Mutating a minibinder against a YkgJ family cysteine cluster protein

The target, a YkgJ family protein from Armatimonas sp. (possibly a single domain): MAEPLRIIGETTEPQQSWTRFLERRSALEAEMLLEVCNGCDHCGTRCMAGFGVTQPEWEAVQAFLAEQPVTELERIEAQEKEVAWPGADEFDARVRYCRFRDMEKNRCSIYPVRPTICRLFGHTQWLPCPIEAVSSYPDSAATLWNAYRTEKRKPWEEWQEEENNGYMSNA

The starting binder, 63 residues long: MIRGPNQSVEDEKLIFEMMADDKTSERETLRFVDFLIKAYEKEGYNVRVERDGNYFKFILAPQ

Predicted structure:
């Protein structure tokens, strides 16, 4: 496939900035107690809709999904994500979970490529572990959040809408 | 029906938004708001609630 022509005089590229972020994220995650979370299905109780993700995170998810069996993608997509509010049976109240939450297994169907905010889940005071398996909030998690918080983020649905309208990759 | 469709993070606070539809009484709505406040306080949050009509924004700050 032919490489596209480059415009002479281009400045700092966003891909280089994100690559450096990922290297730092990996180093900071090595200082977090992530082994407790590997294979855990309890964070699924907090995989509610609304969190924003960066464009590179959306792209990584799209690449991951392209490698999954179509039948598995269809199973997850067919699951109802708006359900009765847990613990609130006396109320007519509903909560909406993330589109990628596996409602049958109570865990993330995109776990290997989960966005940074989901990797912080359980490791910050404002997103604590729902079962208290993580008993401290390491400085590395706070450092990771501070590096991530200024990134442009949108919910999954907004990235999908931009892709359908052809706005993706024009940045 | 009461719906909690949106969750986000702002300034190291968890933001949760909910809406009551026009078929849910004021009394039932406020009972649910009180239920959520107590639930989040039990989890160790300081809870502030902002209301705009049938929309409620819960601002959850760690203690």

At the site, the binder's first strand forms backbone hydrogen bonds with target D92, R94, A49 and F51. Its helix covers target W85 and F91, while binder V9, E12 and L14 lie among target F51, W126, L127 and W145. All structures and outcomes here are computed, not measured, and may be mistaken. Mutations always refer to the binder.

1. How does E28D change binding to the target? It leaves predicted binding about as it is. This helix glutamate only grazes target E90, F91 and D92, and the shorter aspartate still brushes target F91, so there seems little to lose. The starting design remains the current lead.

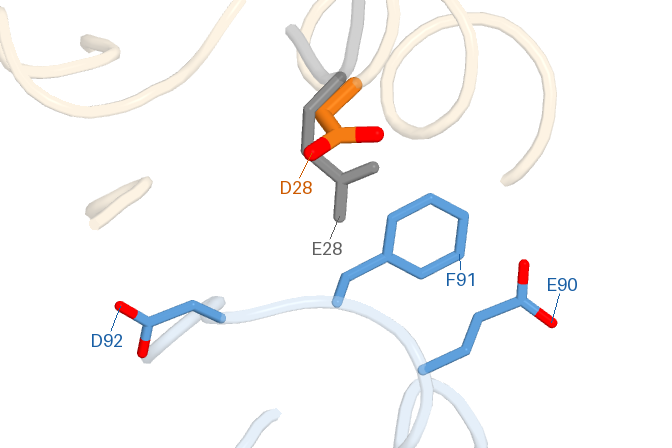
E28D beside target E90, F91 and D92, with the old side chain gray, the new one orange and target residues blue. In every panel, a dashed line is a polar contact in that particular model; some don't hold up in repeat predictions, and the text doesn't count them.

2. How would binding shift with P5Y and E17S? It is predicted to strengthen, and both mutations are kept. In the first strand, Y5 skims target A49 and R96 as proline did; position 17, in the second, has no steady contact either way. Binder G4 gains a backbone hydrogen bond with target R96, perhaps because removing proline eases strand pairing, though neither mutation is tested alone.

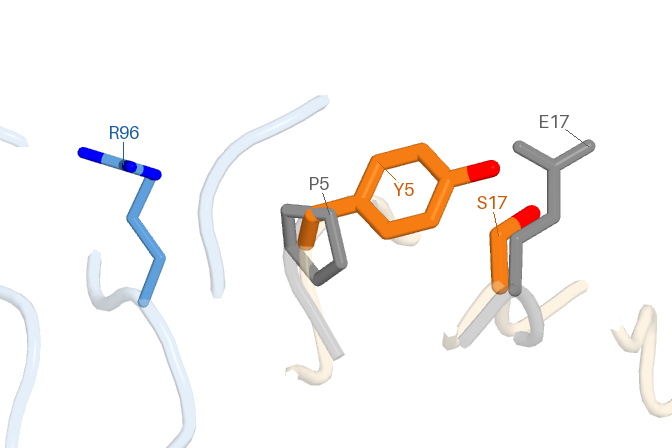
P5Y and E17S, shown with target R96.

3. Is the D11G mutant a stronger binder than the current lead? No, it is modelled as equivalent and is not kept. The loop aspartate has no lasting target contact, and glycine only brushes target W145.

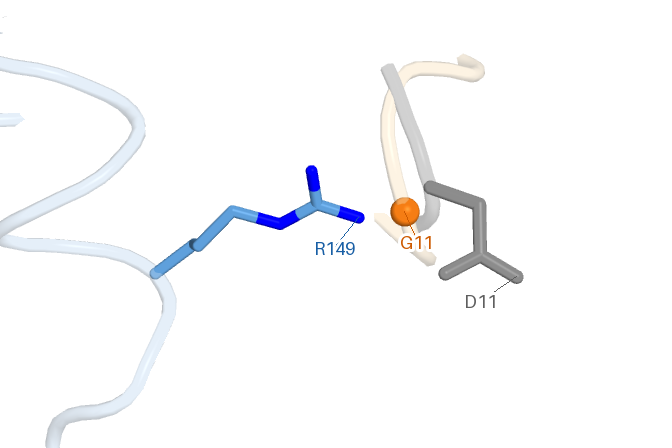
D11G, shown with target R149.

4. Which binds more tightly, the I2Y and F32V mutant or the current lead? The lead, by a wide predicted margin. Y2 loses isoleucine's backbone bonds to target D92 and R94. On the helix, F32 rests against target W85, F91 and A93, whereas valine reaches only F91. Both poorer strand pairing and reduced hydrophobic cover could contribute.

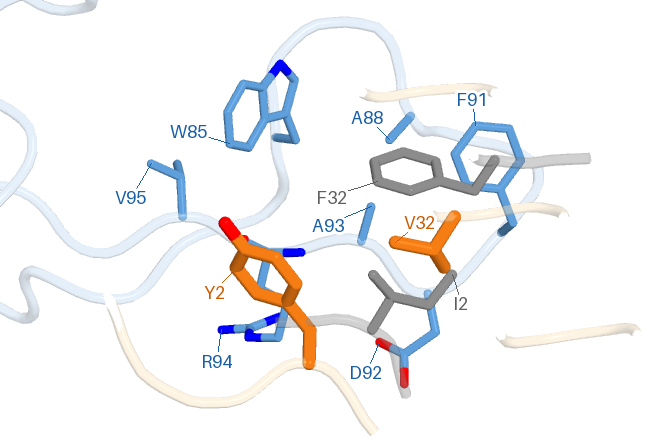
I2Y and F32V among target W85, F91, D92, A93 and R94.

5. Would G4V compromise the binder's hold? No, the hold is predicted to tighten, and this mutant becomes the lead. Valine keeps the first strand's backbone bond to target R94, though not that to R96, and adds contact with target M48 and W85. Its branched, strand-friendly side chain probably fills hydrophobic space that glycine leaves empty.

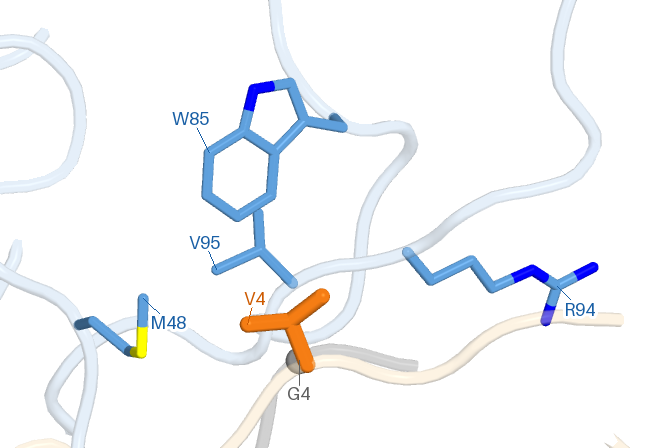
G4V among target M48, W85, R94 and V95.

6. What do I2A and Y45H do to binding? They erode it in the prediction, so the lead stands. A2 preserves the backbone bonds to target D92 and R94 but offers less nonpolar surface. In the third strand, H45 keeps tyrosine's contact with target P128 and loses L127. Binder R3 also comes near the like-charged target R96, another possible cost.

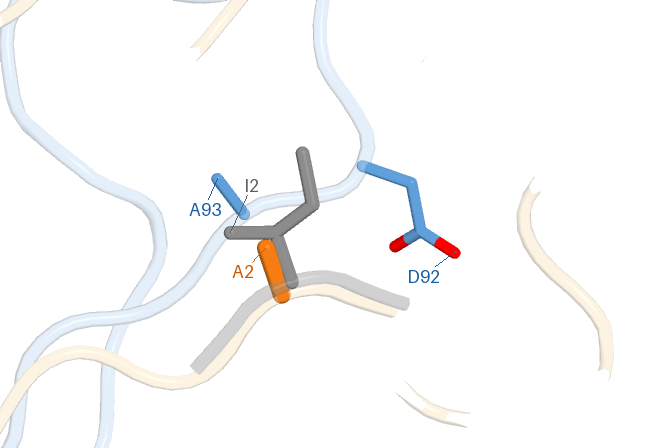
I2A beside target D92 and A93.

7. How would binding respond to L14Q and E43H? It is expected to weaken, and neither is kept. Second-strand L14 nestles against target F51, F121 and L127; glutamine gives up the first two and bonds to the backbone of target W126. H43 loses the helix glutamate's contact with target P130. The new hydrogen bond may be poor compensation for lost hydrophobic contact.

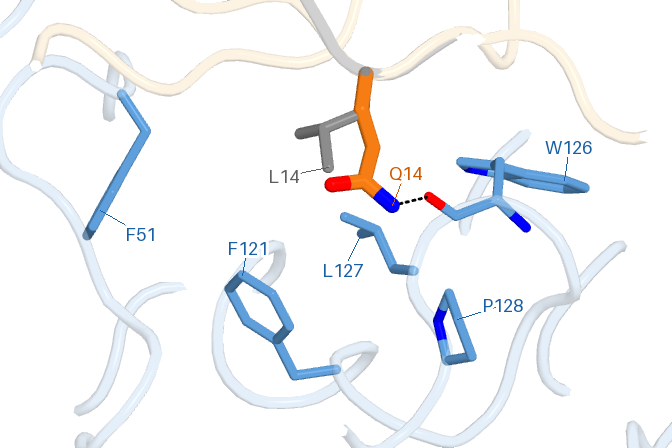
L14Q among target F51, F121, W126 and L127.

8. Do Q7Y and F16Q make a stronger binder than the lead? No, a far weaker one is predicted. Y7 still touches target M48 and F51 but loses glutamine's hydrogen bonds, including the backbone pairing with target A49 and F51. Second-strand Q16 hardly reaches target M48, which phenylalanine lay against. Both mutations are dropped.

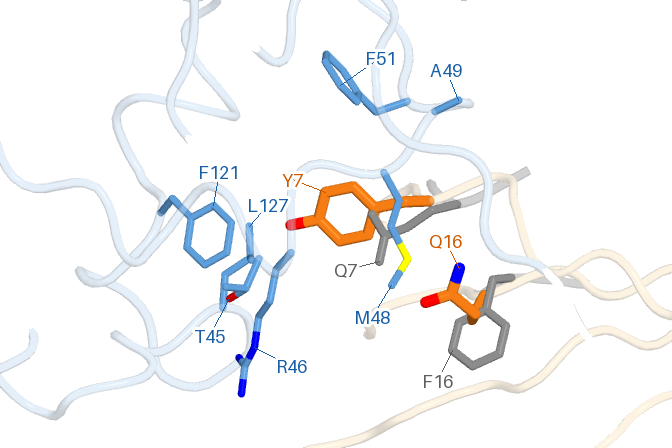
Q7Y and F16Q near target R46, M48, A49 and F51.

9. Which holds the target better, the lead or its F16S and Y45L mutant? The lead, by far in the model, and it stays. Serine gives up most of phenylalanine's contact with target M48, and L45 retains target P128 but not L127. Binder Q7 and V9 also lose target F51, suggesting a disturbance that spreads across the interface.

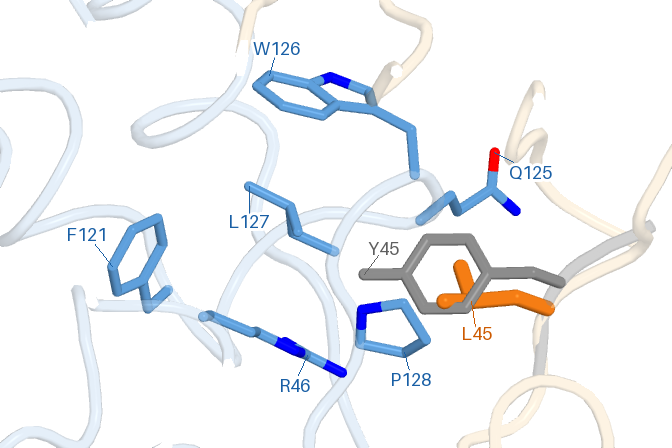
Y45L near target W126, L127 and P128.

10. Would Q7A and E43W loosen the hold? Probably not; the computed hold is about the same, and the lead is unchanged. Alanine loses glutamine's side-chain bonds to target R46 and M48 but preserves backbone pairing with target A49 and F51. That pairing may be what matters most, although W43 could be compensating by touching target C43 and G44 as well as P130.

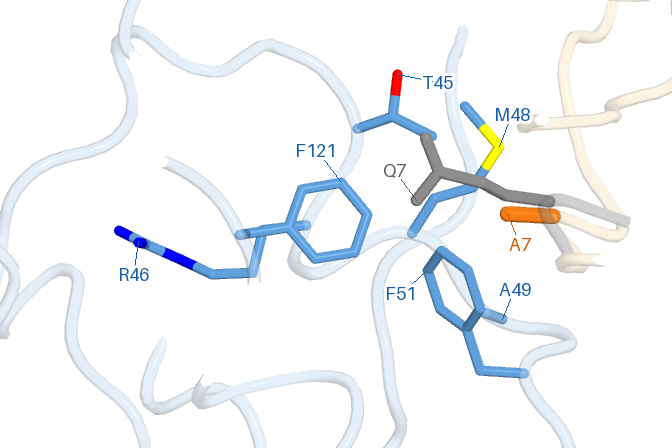
Q7A near target R46, M48, A49 and F51.

11. How do N6F and L14F affect binding? They sharply erode predicted binding and are discarded. First-strand F6 trades asparagine's backbone bond with target A49 for contact with target M48 and F51. F14 keeps target L127 but loses F51 and F121. Binder Q7 also unpairs from target A49, so the added rings may crowd this region.

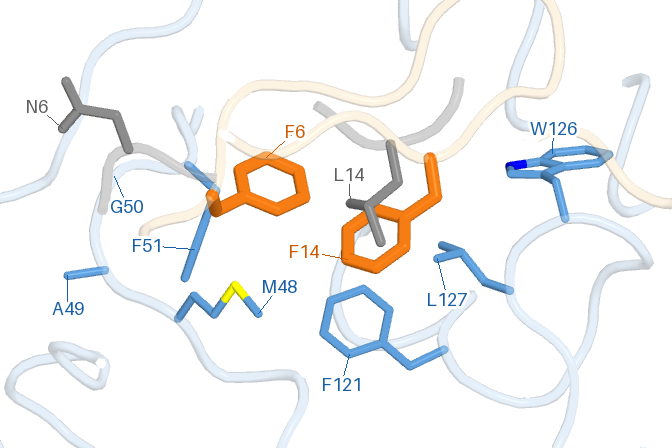
N6F and L14F among target M48, A49, F51, F121 and L127.

12. What would happen to binding with F32E and Y45L? It is predicted to weaken greatly, and the lead stands. The mutant cannot be placed reliably on the target, so its contacts are unknown. A charge where F32 met target W85, F91 and A93 is plausibly costly, and the tyrosine against target L127 and P128 is gone too.

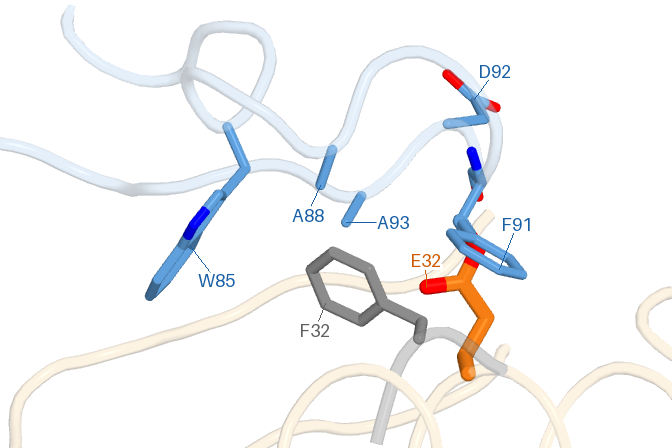
F32E, shown with target W85, F91 and A93.

13. Does the V4M and E12D mutant bind more strongly than the lead? No, it is modelled as weaker and set aside. Methionine touches target M48 and W85 as valine does, but may support the strand less well. In the loop, D12 retains the hydrogen bond to target W145 without lying against it as the longer glutamate does.

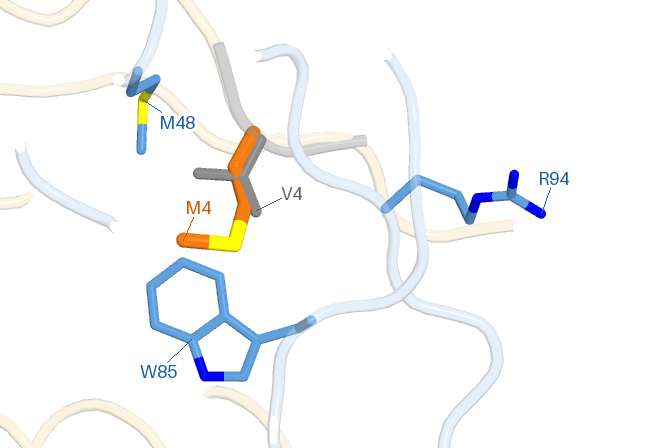
V4M beside target M48, W85 and R94.

14. Which binds more tightly, the F16I and E43D mutant or the lead? The mutant is predicted to, and it becomes the current lead. Isoleucine maintains phenylalanine's hydrophobic contact with target M48, while position 43 exchanges contact with target P130 for a salt bridge to target R46. Either mutation, or both, may supply the gain.

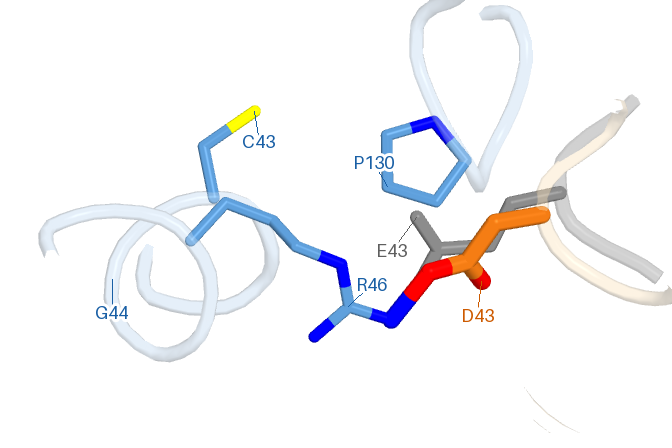
E43D near target C43, G44, R46 and P130.

15. Would K13Q compromise the hold? Unlikely; the predicted hold stays about the same, as does the lead. Lysine and glutamine alike only skim target W126 from the second strand, so this charge appears to matter little.

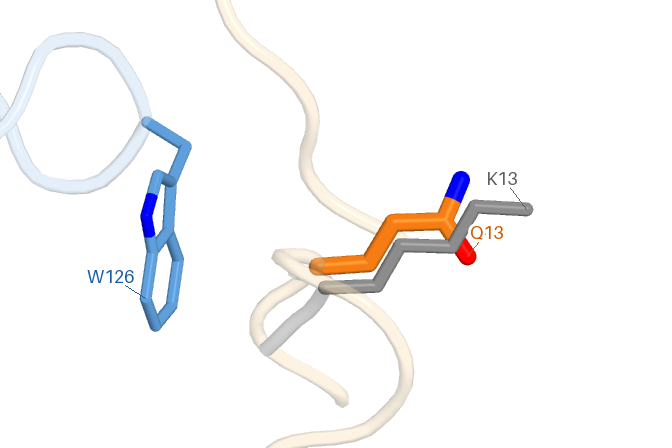
K13Q beside target W126.

16. How do N6L and E12L change binding? They erode it severely in the model and are not kept. L6 presses against target M48 and F51, where asparagine made only glancing contacts nearby, and binder V4 loses target M48, possibly through crowding. L12 still touches target W126 and W145 but cannot make glutamate's hydrogen bond to the latter.

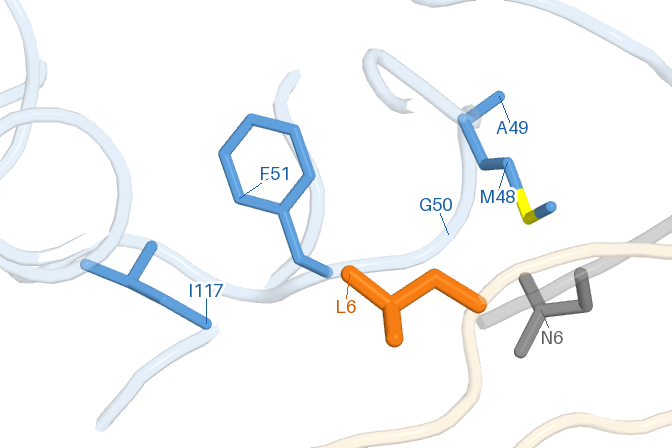
N6L among target M48, A49, G50 and F51.

17. How would binding shift with V4D and E12V? It is expected to fall steeply, leaving the lead in place. No dependable bound arrangement emerges, so explanations are tentative. Aspartate would bring a charge against hydrophobic target M48 and W85, while V12 would forfeit the hydrogen bond to target W145.

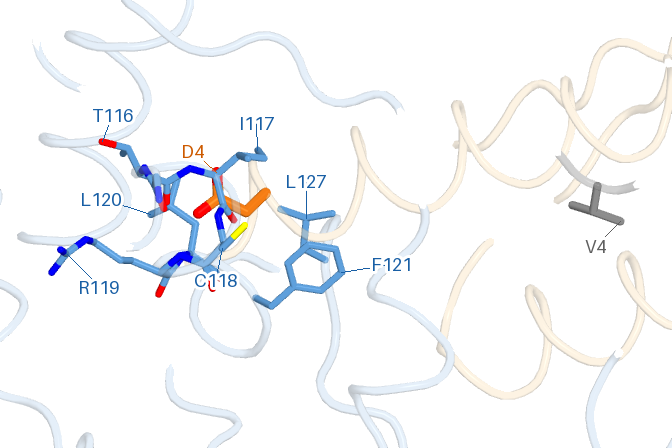
V4D laid onto the earlier design's pose, with target I117, F121 and L127 among the residues drawn.

18. Is the Y5E and E12R mutant stronger than the lead? No, it is predicted to be weaker and is dropped. E5 keeps tyrosine's backbone hydrogen bond to target R96. R12 stays against target W126 but loses both the contact and the hydrogen bond with target W145, a plausible cause that this pair cannot isolate.

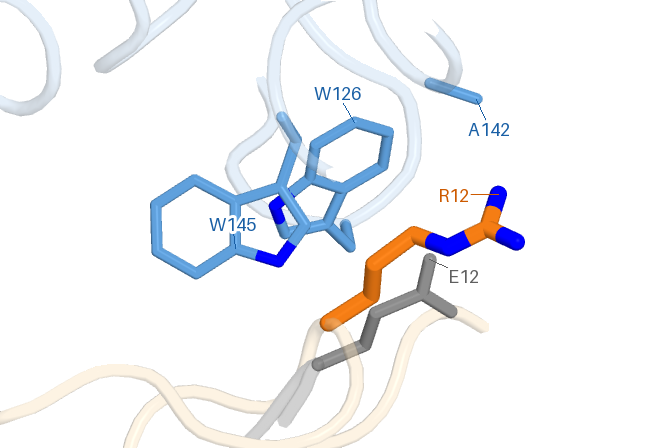
E12R near target W126, A142 and W145.

The best design overall is mutant 14, carrying G4V, P5Y, F16I, E17S and E43D. It has a confidently modelled interface and is predicted to bind far better than the start.

Its sequence: MIRVYNQSVEDEKLIISMMADDKTSERETLRFVDFLIKAYEKDGYNVRVERDGNYFKFILAPQ

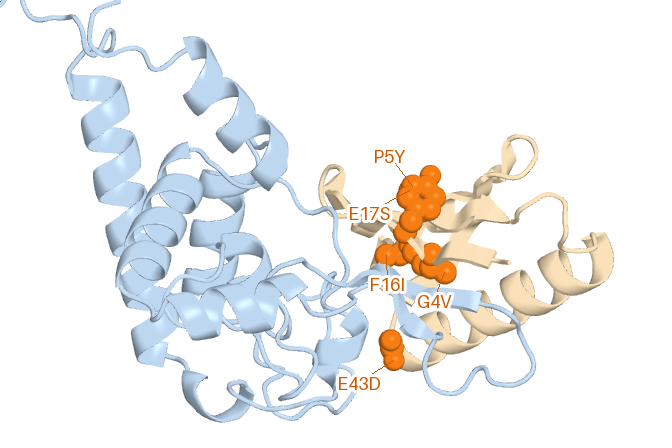
The final complex, with the target pale blue, the binder pale orange and side chains that differ from the start as orange spheres.

What does this target want from a binder? The predictions favor a first strand whose backbone pairs with target D92, R94 and R96 through binder positions 2 and 4, and with target A49 and F51 through position 7. Valine at 4, against target M48 and W85, is the only gain traced to a single mutation.

Paired mutations give less certain support for the rest. They favor hydrophobic binder residues: I2 by target A93, L14 by target F51 and L127, I16 by target M48, F32 by target W85 and F91, and Y45 by target P128. They also favor glutamate at 12 for target W145, and aspartate at 43 for target R46. The predictions argue against charges at binder positions 4 and 32, polar residues at 14 and 16, large hydrophobic residues at 6, and tyrosine at 2 or 7. The mutations tried at peripheral positions 11, 13 and 28 make little predicted difference.